# Designing a minibinder against HypA

The target was the hydrogenase maturation factor HypA from Calditrichota.

Target sequence: MHEMSIAMNIVDIAVQTAQKNGAHKINSITVEIGALSGVVPEALEFCFEAATKETMAEGCRLEIVYLKAQAECSACGFKFETDQFLNLCPQCGEQVFAAGGQQLQVKAINVD

Starting binder sequence: REIELRVRFYFFEPSPDDSVVIAVKEDEDGNKLEALAVVYGDNIDDEEEAERIVEEALRELGLL

Predicted starting complex, target first:
Amino acid sequence: MHEMSIAMNIVDIAVQTAQKNGAHKINSITVEIGALSGVVPEALEFCFEAATKETMAEGCRLEIVYLKAQAECSACGFKFETDQFLNLCPQCGEQVFAAGGQQLQVKAINVD
Amino acid sequence: REIELRVRFYFFEPSPDDSVVIAVKEDEDGNKLEALAVVYGDNIDDEEEAERIVEEALRELGLL
């Protein structure tokens, strides 16, 4: 399952970064998840708890920033946010494909 | 205290059975600096094929 492997790598990267900065405890990890990334926030949260055990990140908060994708209708110019790749324009009904929203990024950690 | 990270995970799925995720450190301008980790999909069990998939992904990212 991707989410467990991703969670383990996030924790590893966070721990290494904290160590390089002289820290010994991680209070939180901030992750951006795009709506079209294929990563389910709740699944990542579940895997994250297991991934942090016996590390300096144990017990830290996982702060998720969920980002919707952007869509612009080529027929009428209407712009909207979406969590689906394929949409119908709310204004004119034409078919619209979303752009972006595929990011999964570790933004920051908070340490003592 | 807050320490900024700029590590983005990139997903590559050349076929339904061959998926790879590469964690990449980026600078504040979005330039890709280095690959930090590779996460393999559960279906890739041939080391030579896995290596080819990772190599192509790294080339596509401009890191190889």

All structures and binding outcomes here come from computation, not from experiment.

## The binder's strand pairing

The first candidate carried Arg1Asn, Leu5Ser and Gly41Tyr, and predicted binding was greatly reduced. In the binder's first strand, Arg1 had lain against the target's Val111 and hydrogen-bonded to the backbone of its Asn21; asparagine kept only a backbone bond to Val111. Ser5 lost leucine's contact with target Thr17. Tyr41 reached the target's His2 and Ser5, apparently without compensating.

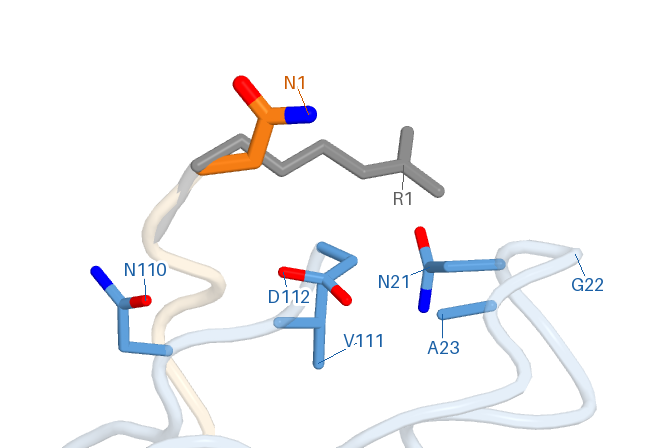
Arg1Asn near target Asn21 and Val111, with the old side chain gray, the new one orange and target residues blue. Throughout, dashed lines are the polar contacts of just the one model drawn; the description keeps to bonds found in a majority of the models.

Leu5Asp, Val7Phe, Ser19Gly and Ile44Val together were predicted to be very damaging. Asp5, in the loop joining the first two strands, lost both the contact with target Val106 and the backbone bond to target Lys107. A carboxylate probably suited this nonpolar surface poorly. Phe7 kept valine's contacts, while Gly19 gave up a hydrogen bond to target His2.

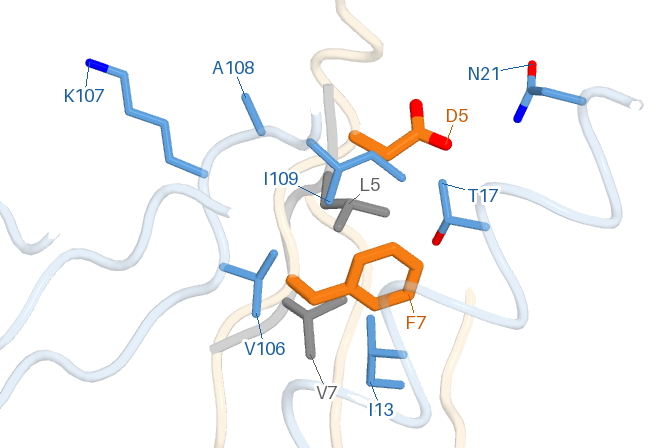
Leu5Asp and Val7Phe beside target Ile13, Thr17, Val106 and Lys107.

Leu5Asp and Val7Phe returned with Lys25Phe and Leu36Ser, giving a candidate far less likely to bind, by the model. No reliable arrangement emerged, so new contacts could not be read. The shared pair was suspect, though neither replacement was tested alone.

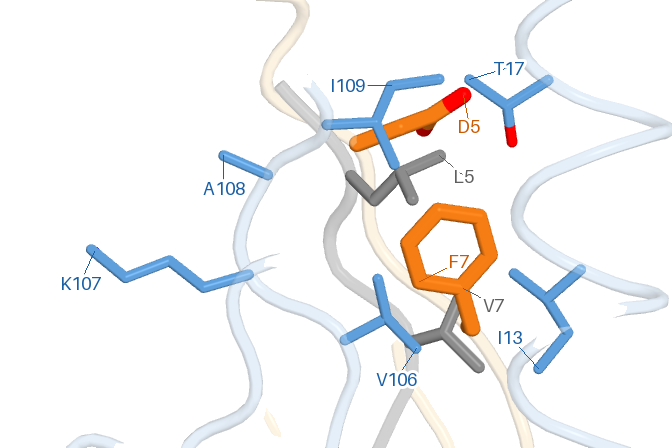
Val7Phe and Leu5Asp with target Ile13, Thr17 and Val106.

## The aromatic residues of the second strand

The combination of Glu4Val, Phe9Trp, Phe11Tyr and Ala37Thr was expected to reduce affinity sharply. Trp9 covered more of the target than phenylalanine had, and both it and Thr37 hydrogen-bonded to target Asn9. However, Tyr11 lost the hold that Phe11 had on the target's Ile6, Val39 and Leu104. The bulky indole may have displaced its neighbour, or the added hydroxyl may have been unwelcome in that hydrophobic patch.

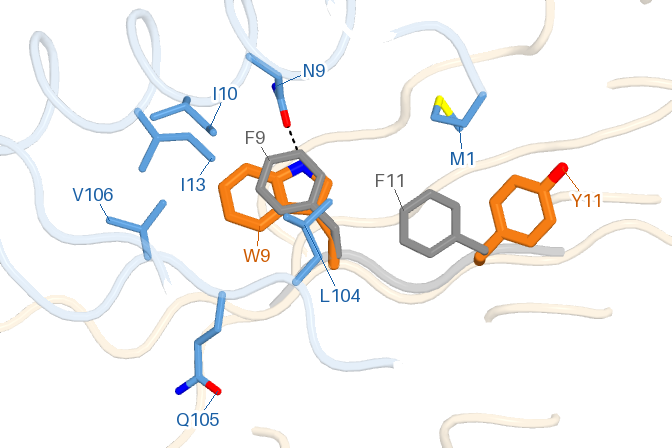
Phe9Trp and Phe11Tyr near target Asn9, Ile10, Ile13 and Leu104.

With Arg8Lys, Phe11His and Val21Pro, predicted binding was reduced. His11 left the same patch and only grazed the target's Ser37 and Gln102, again suggesting that a more polar ring fitted poorly. Position 8 switched from target Gln103 to Gln105, and Pro21, in the third strand, made only faint contact.

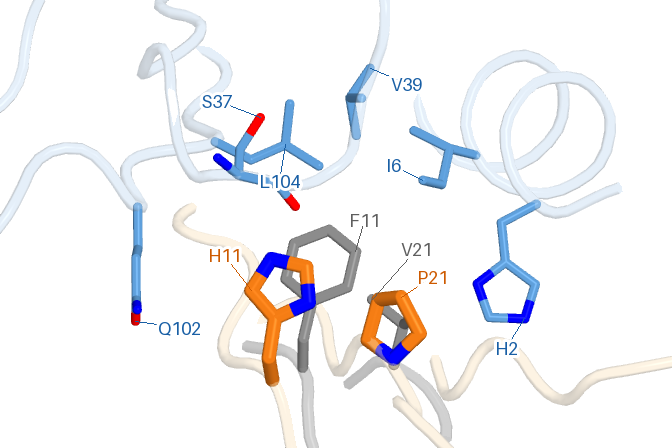
Phe11His and Val21Pro with target His2, Ile6, Val39 and Leu104.

Ile3Leu, Phe9Met, Leu36Asp and Gly41Gln were predicted to diminish binding severely. Leu3 kept isoleucine's partners, but Met9 traded target Asn9 for Ile13, and the binder's Phe11 slipped off target Ile6 and Val39. A flexible chain at position 9 perhaps supported this region less well than a ring. Asp36 and Gln41 made no lasting contact.

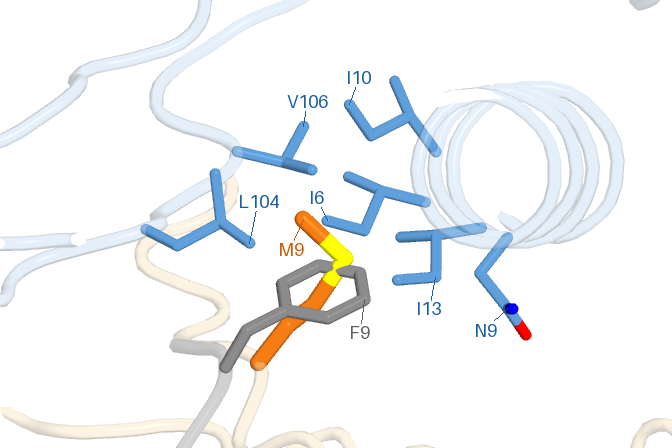
Phe9Met among target Asn9, Ile10, Ile13 and Leu104.

## The surface around target Ile13 and Val106

A candidate with Glu2Ala, Leu5Met, Arg6Ala and Leu36Met was much less likely to bind, by the model. Met5 added the target's Ile13, Ala108 and Ile109 to leucine's partners, and Met36 settled against target Ile13. Meanwhile, Ala2 lost glutamate's contact with target Ala108, and Ala6, like arginine, only brushed the target. These contacts did not readily explain so large a decline.

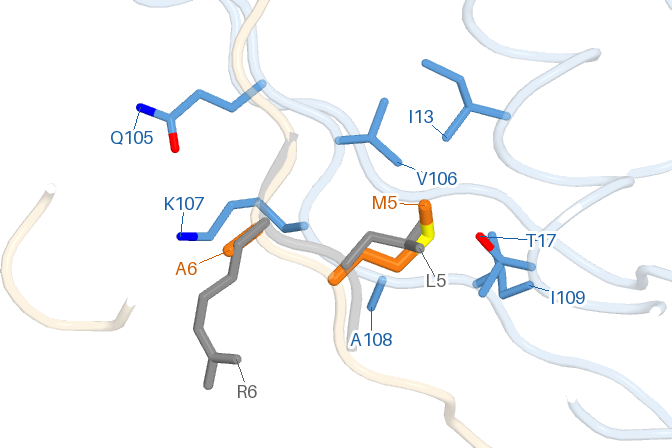
Leu5Met and Arg6Ala near target Ile13, Thr17, Val106 and Ala108.

Glu2Phe, Leu5Lys and Asp42Met also greatly reduced predicted binding. Lys5 kept the backbone pairing and gained a hydrogen bond to target Thr17, but it brought a charge close to the target's Val106 and Ile109, where shedding water could be costly. Position 2 shifted from target Ala108 to Asn110, and the binder's Phe11 lost target Val39.

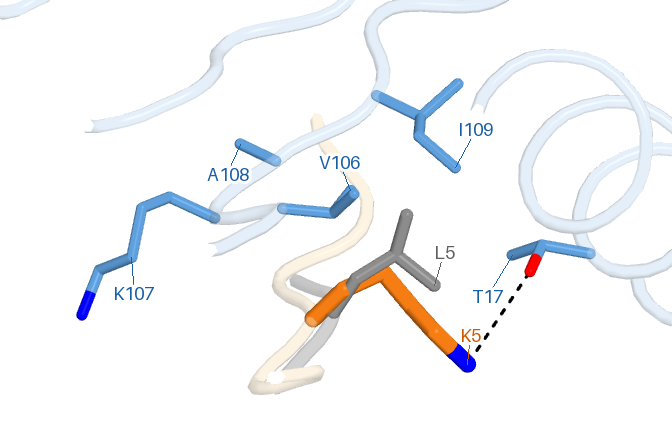
Leu5Lys beside target Thr17, Val106 and Ile109.

Val7Phe, Ser19Pro, Leu36Arg and Ala37Val were expected to reduce affinity. Phe7 now rested on target Val106 as well as Ile13, and Arg36 formed a salt bridge with target Asp12 and a hydrogen bond to target Asn9. Against those gains, Pro19 touched target His2 without serine's hydrogen bond, and the binder's Val39 lost target Asn9. No single cause stood out.

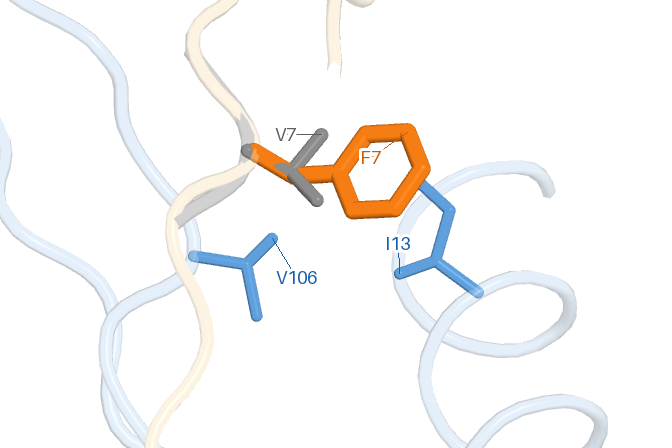
Val7Phe next to target Ile13 and Val106.

## The target's first helix and the adjoining strand

Next came Phe9Tyr, Asp18Glu and Ser19Glu, and predicted binding was improved. Tyr9 preserved the ring's contacts with the target's Asn9, Ile10 and Leu104 and added a hydrogen bond to Asn9. Unlike tryptophan, it plausibly supplied that bond without much extra bulk. In a binder loop, Glu19 maintained the hydrogen bond to target His2, while Glu18 stayed clear of the target. The credit could not be divided, and all three were carried forward as the current lead.

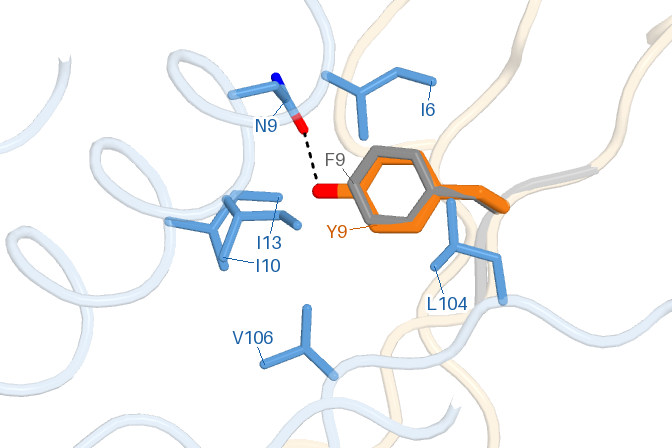
Phe9Tyr with target Asn9, Ile10 and Leu104.

Applied to the current lead, Leu5Gln, Arg6Ala, Glu19Asn and Ala23Leu were predicted to be highly damaging. The model could not place this binder with confidence. Leu5 had been lying against the target's Thr17, Val106 and Ala108, so a polar amide there was one possible cause.

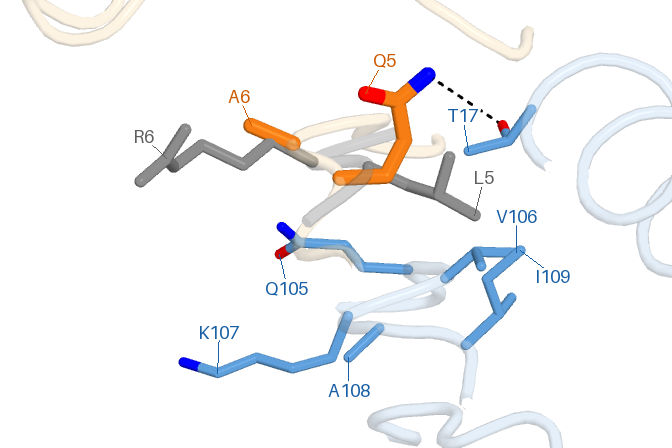
Leu5Gln and Arg6Ala near target Thr17, Val106 and Ala108.

Predicted binding was also much reduced by Ile3Met, Val7Met and Glu19Asp. Met3 still met the target's Asn21, Ile109 and Val111, and Met7 still met its Ile13. Both, however, replaced β-branched residues, which favor strand conformations and may have steadied the pairing. The shorter Asp19 lost the bond to target His2.

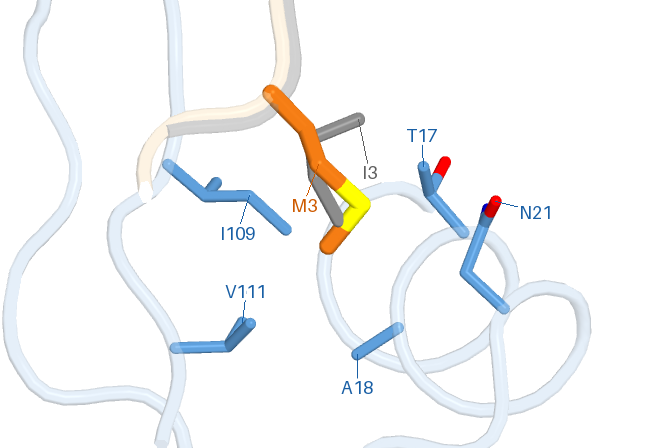
Ile3Met beside target Asn21, Ile109 and Val111.

Val21Ile, Val39Ile, Tyr40Leu and Ile53Tyr were expected to enhance affinity. Binder position 21, previously out of steady contact, now reached target Ile6. In the fourth strand, Ile39 reached it too, while keeping the target's Ser5 and Asn9. Each extra methyl group probably filled space beside the helix without sacrificing β-branching. Leu40 and Tyr53 made no lasting target contact, though indirect effects remained possible. This candidate, with all four replacements, became the current lead.

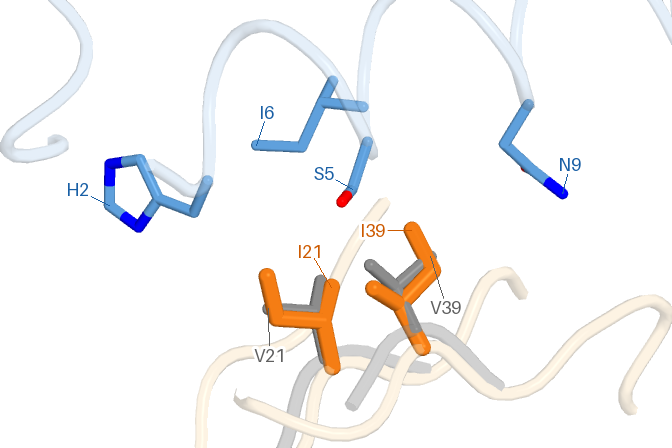
Val39Ile and Val21Ile near target Ser5, Ile6 and Asn9.

## The binder's first two strands

Glu2Asp, Ile3Thr, Leu5His and Ile39Leu left the binder far less likely to bind, by the model, and no dependable complex was found. Ile3 and Leu5 had covered largely nonpolar target surface, so making both polar may have undermined the interface.

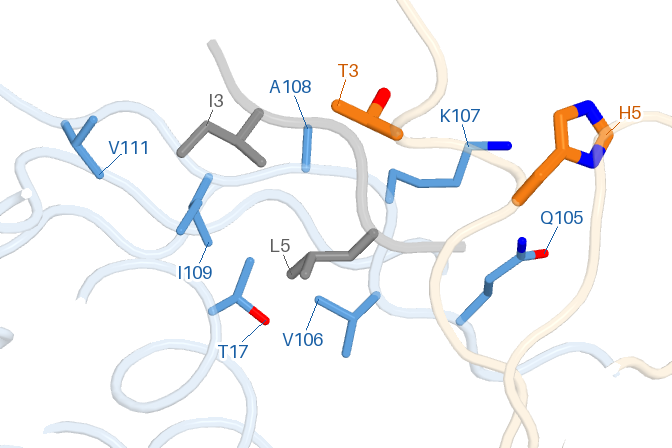
Ile3Thr and Leu5His, laid onto the earlier design's pose, with target Thr17, Val106, Ile109 and Val111.

With Arg1Gln, Leu5Val and Glu19Asp, predicted binding was essentially unchanged. Val5 lost target Thr17 but touched the target's Val106, Lys107, Ala108 and Ile109 and kept its backbone bond, suggesting that a compact aliphatic residue sufficed. Gln1 retained target Val111 without the bond to Asn21. Asp19 hydrogen-bonded to target His2 this time, hinting that the methionines had mattered more in the earlier Asp19 candidate. The current lead was retained.

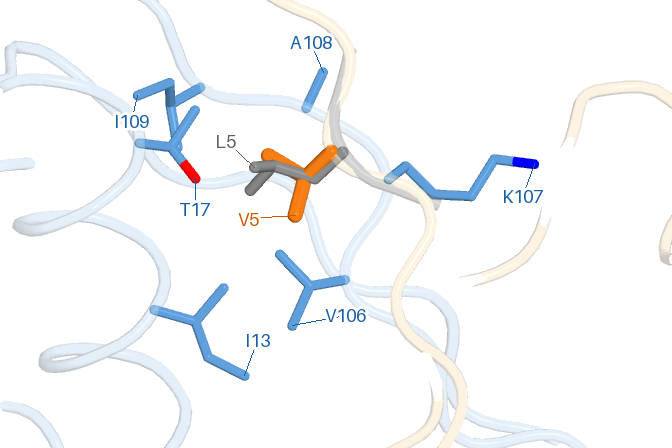
Leu5Val beside target Thr17, Val106, Ala108 and Ile109.

Arg6Ile, Val7Ala, Glu19Tyr and Ala37Leu were predicted to diminish binding greatly, and the binder's position became uncertain. Arg6 and Val7 had both made backbone bonds to target Val106, and alanine would offer less cover for target Ile13 than valine had. Any of the four replacements could have contributed.

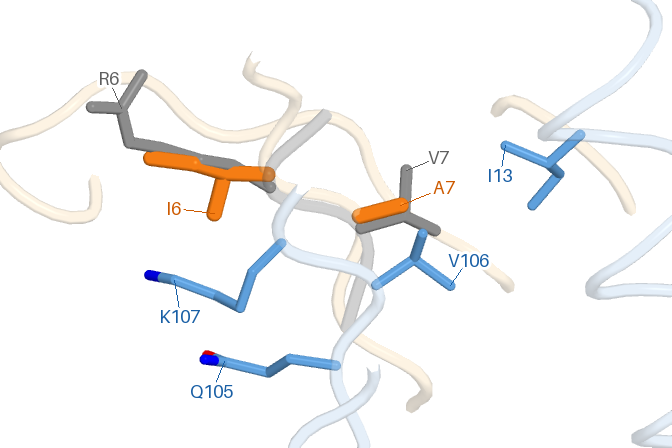
Val7Ala and Arg6Ile near target Ile13, Gln105 and Val106.

## What HypA asks of a binder

The best design combined Phe9Tyr, Asp18Glu, Ser19Glu, Val21Ile, Val39Ile, Tyr40Leu and Ile53Tyr. Its predicted binding was greatly improved over the start, and its interface was modelled with confidence.

Final binder sequence: REIELRVRYYFFEPSPDEEVIIAVKEDEDGNKLEALAVILGDNIDDEEEAERYVEEALRELGLL

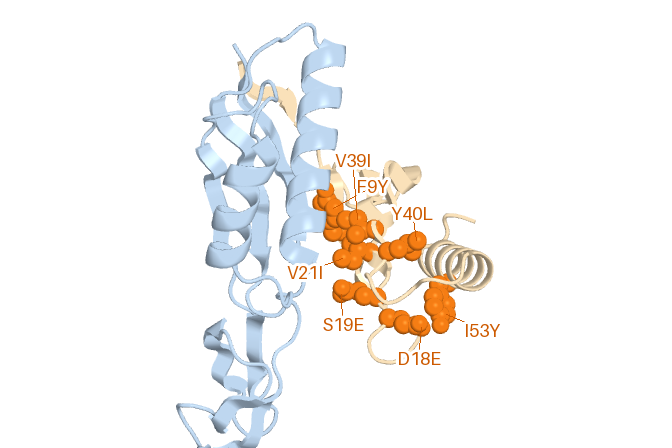
The final complex, with the target pale blue, the binder pale orange and side chains that differ from the start as orange spheres.

The predictions favor a binder whose backbone pairs with the target's strand from Leu104 to Val111 while its side chains cover the neighbouring helix. Along that pairing, they favor β-branched hydrophobic residues at binder positions 3 and 7, leucine or valine at 5, tyrosine at 9 to hydrogen-bond with target Asn9, and phenylalanine at 11 for the target's Ile6, Val39 and Leu104. They also favor isoleucine at binder positions 21 and 39, against target Ile6, and a hydrogen-bonding partner for target His2 at 19.

Candidates fared worse with polar or charged residues at binder position 5, more polar rings at 11, phenylalanine at 7, tryptophan at 9, or methionine at 3, 5, 7 or 9. Because replacements always came in groups, each of these preferences remains an inference. Overall, the predictions favor small extensions of well-placed side chains over larger changes that add contacts in one place and lose them in another.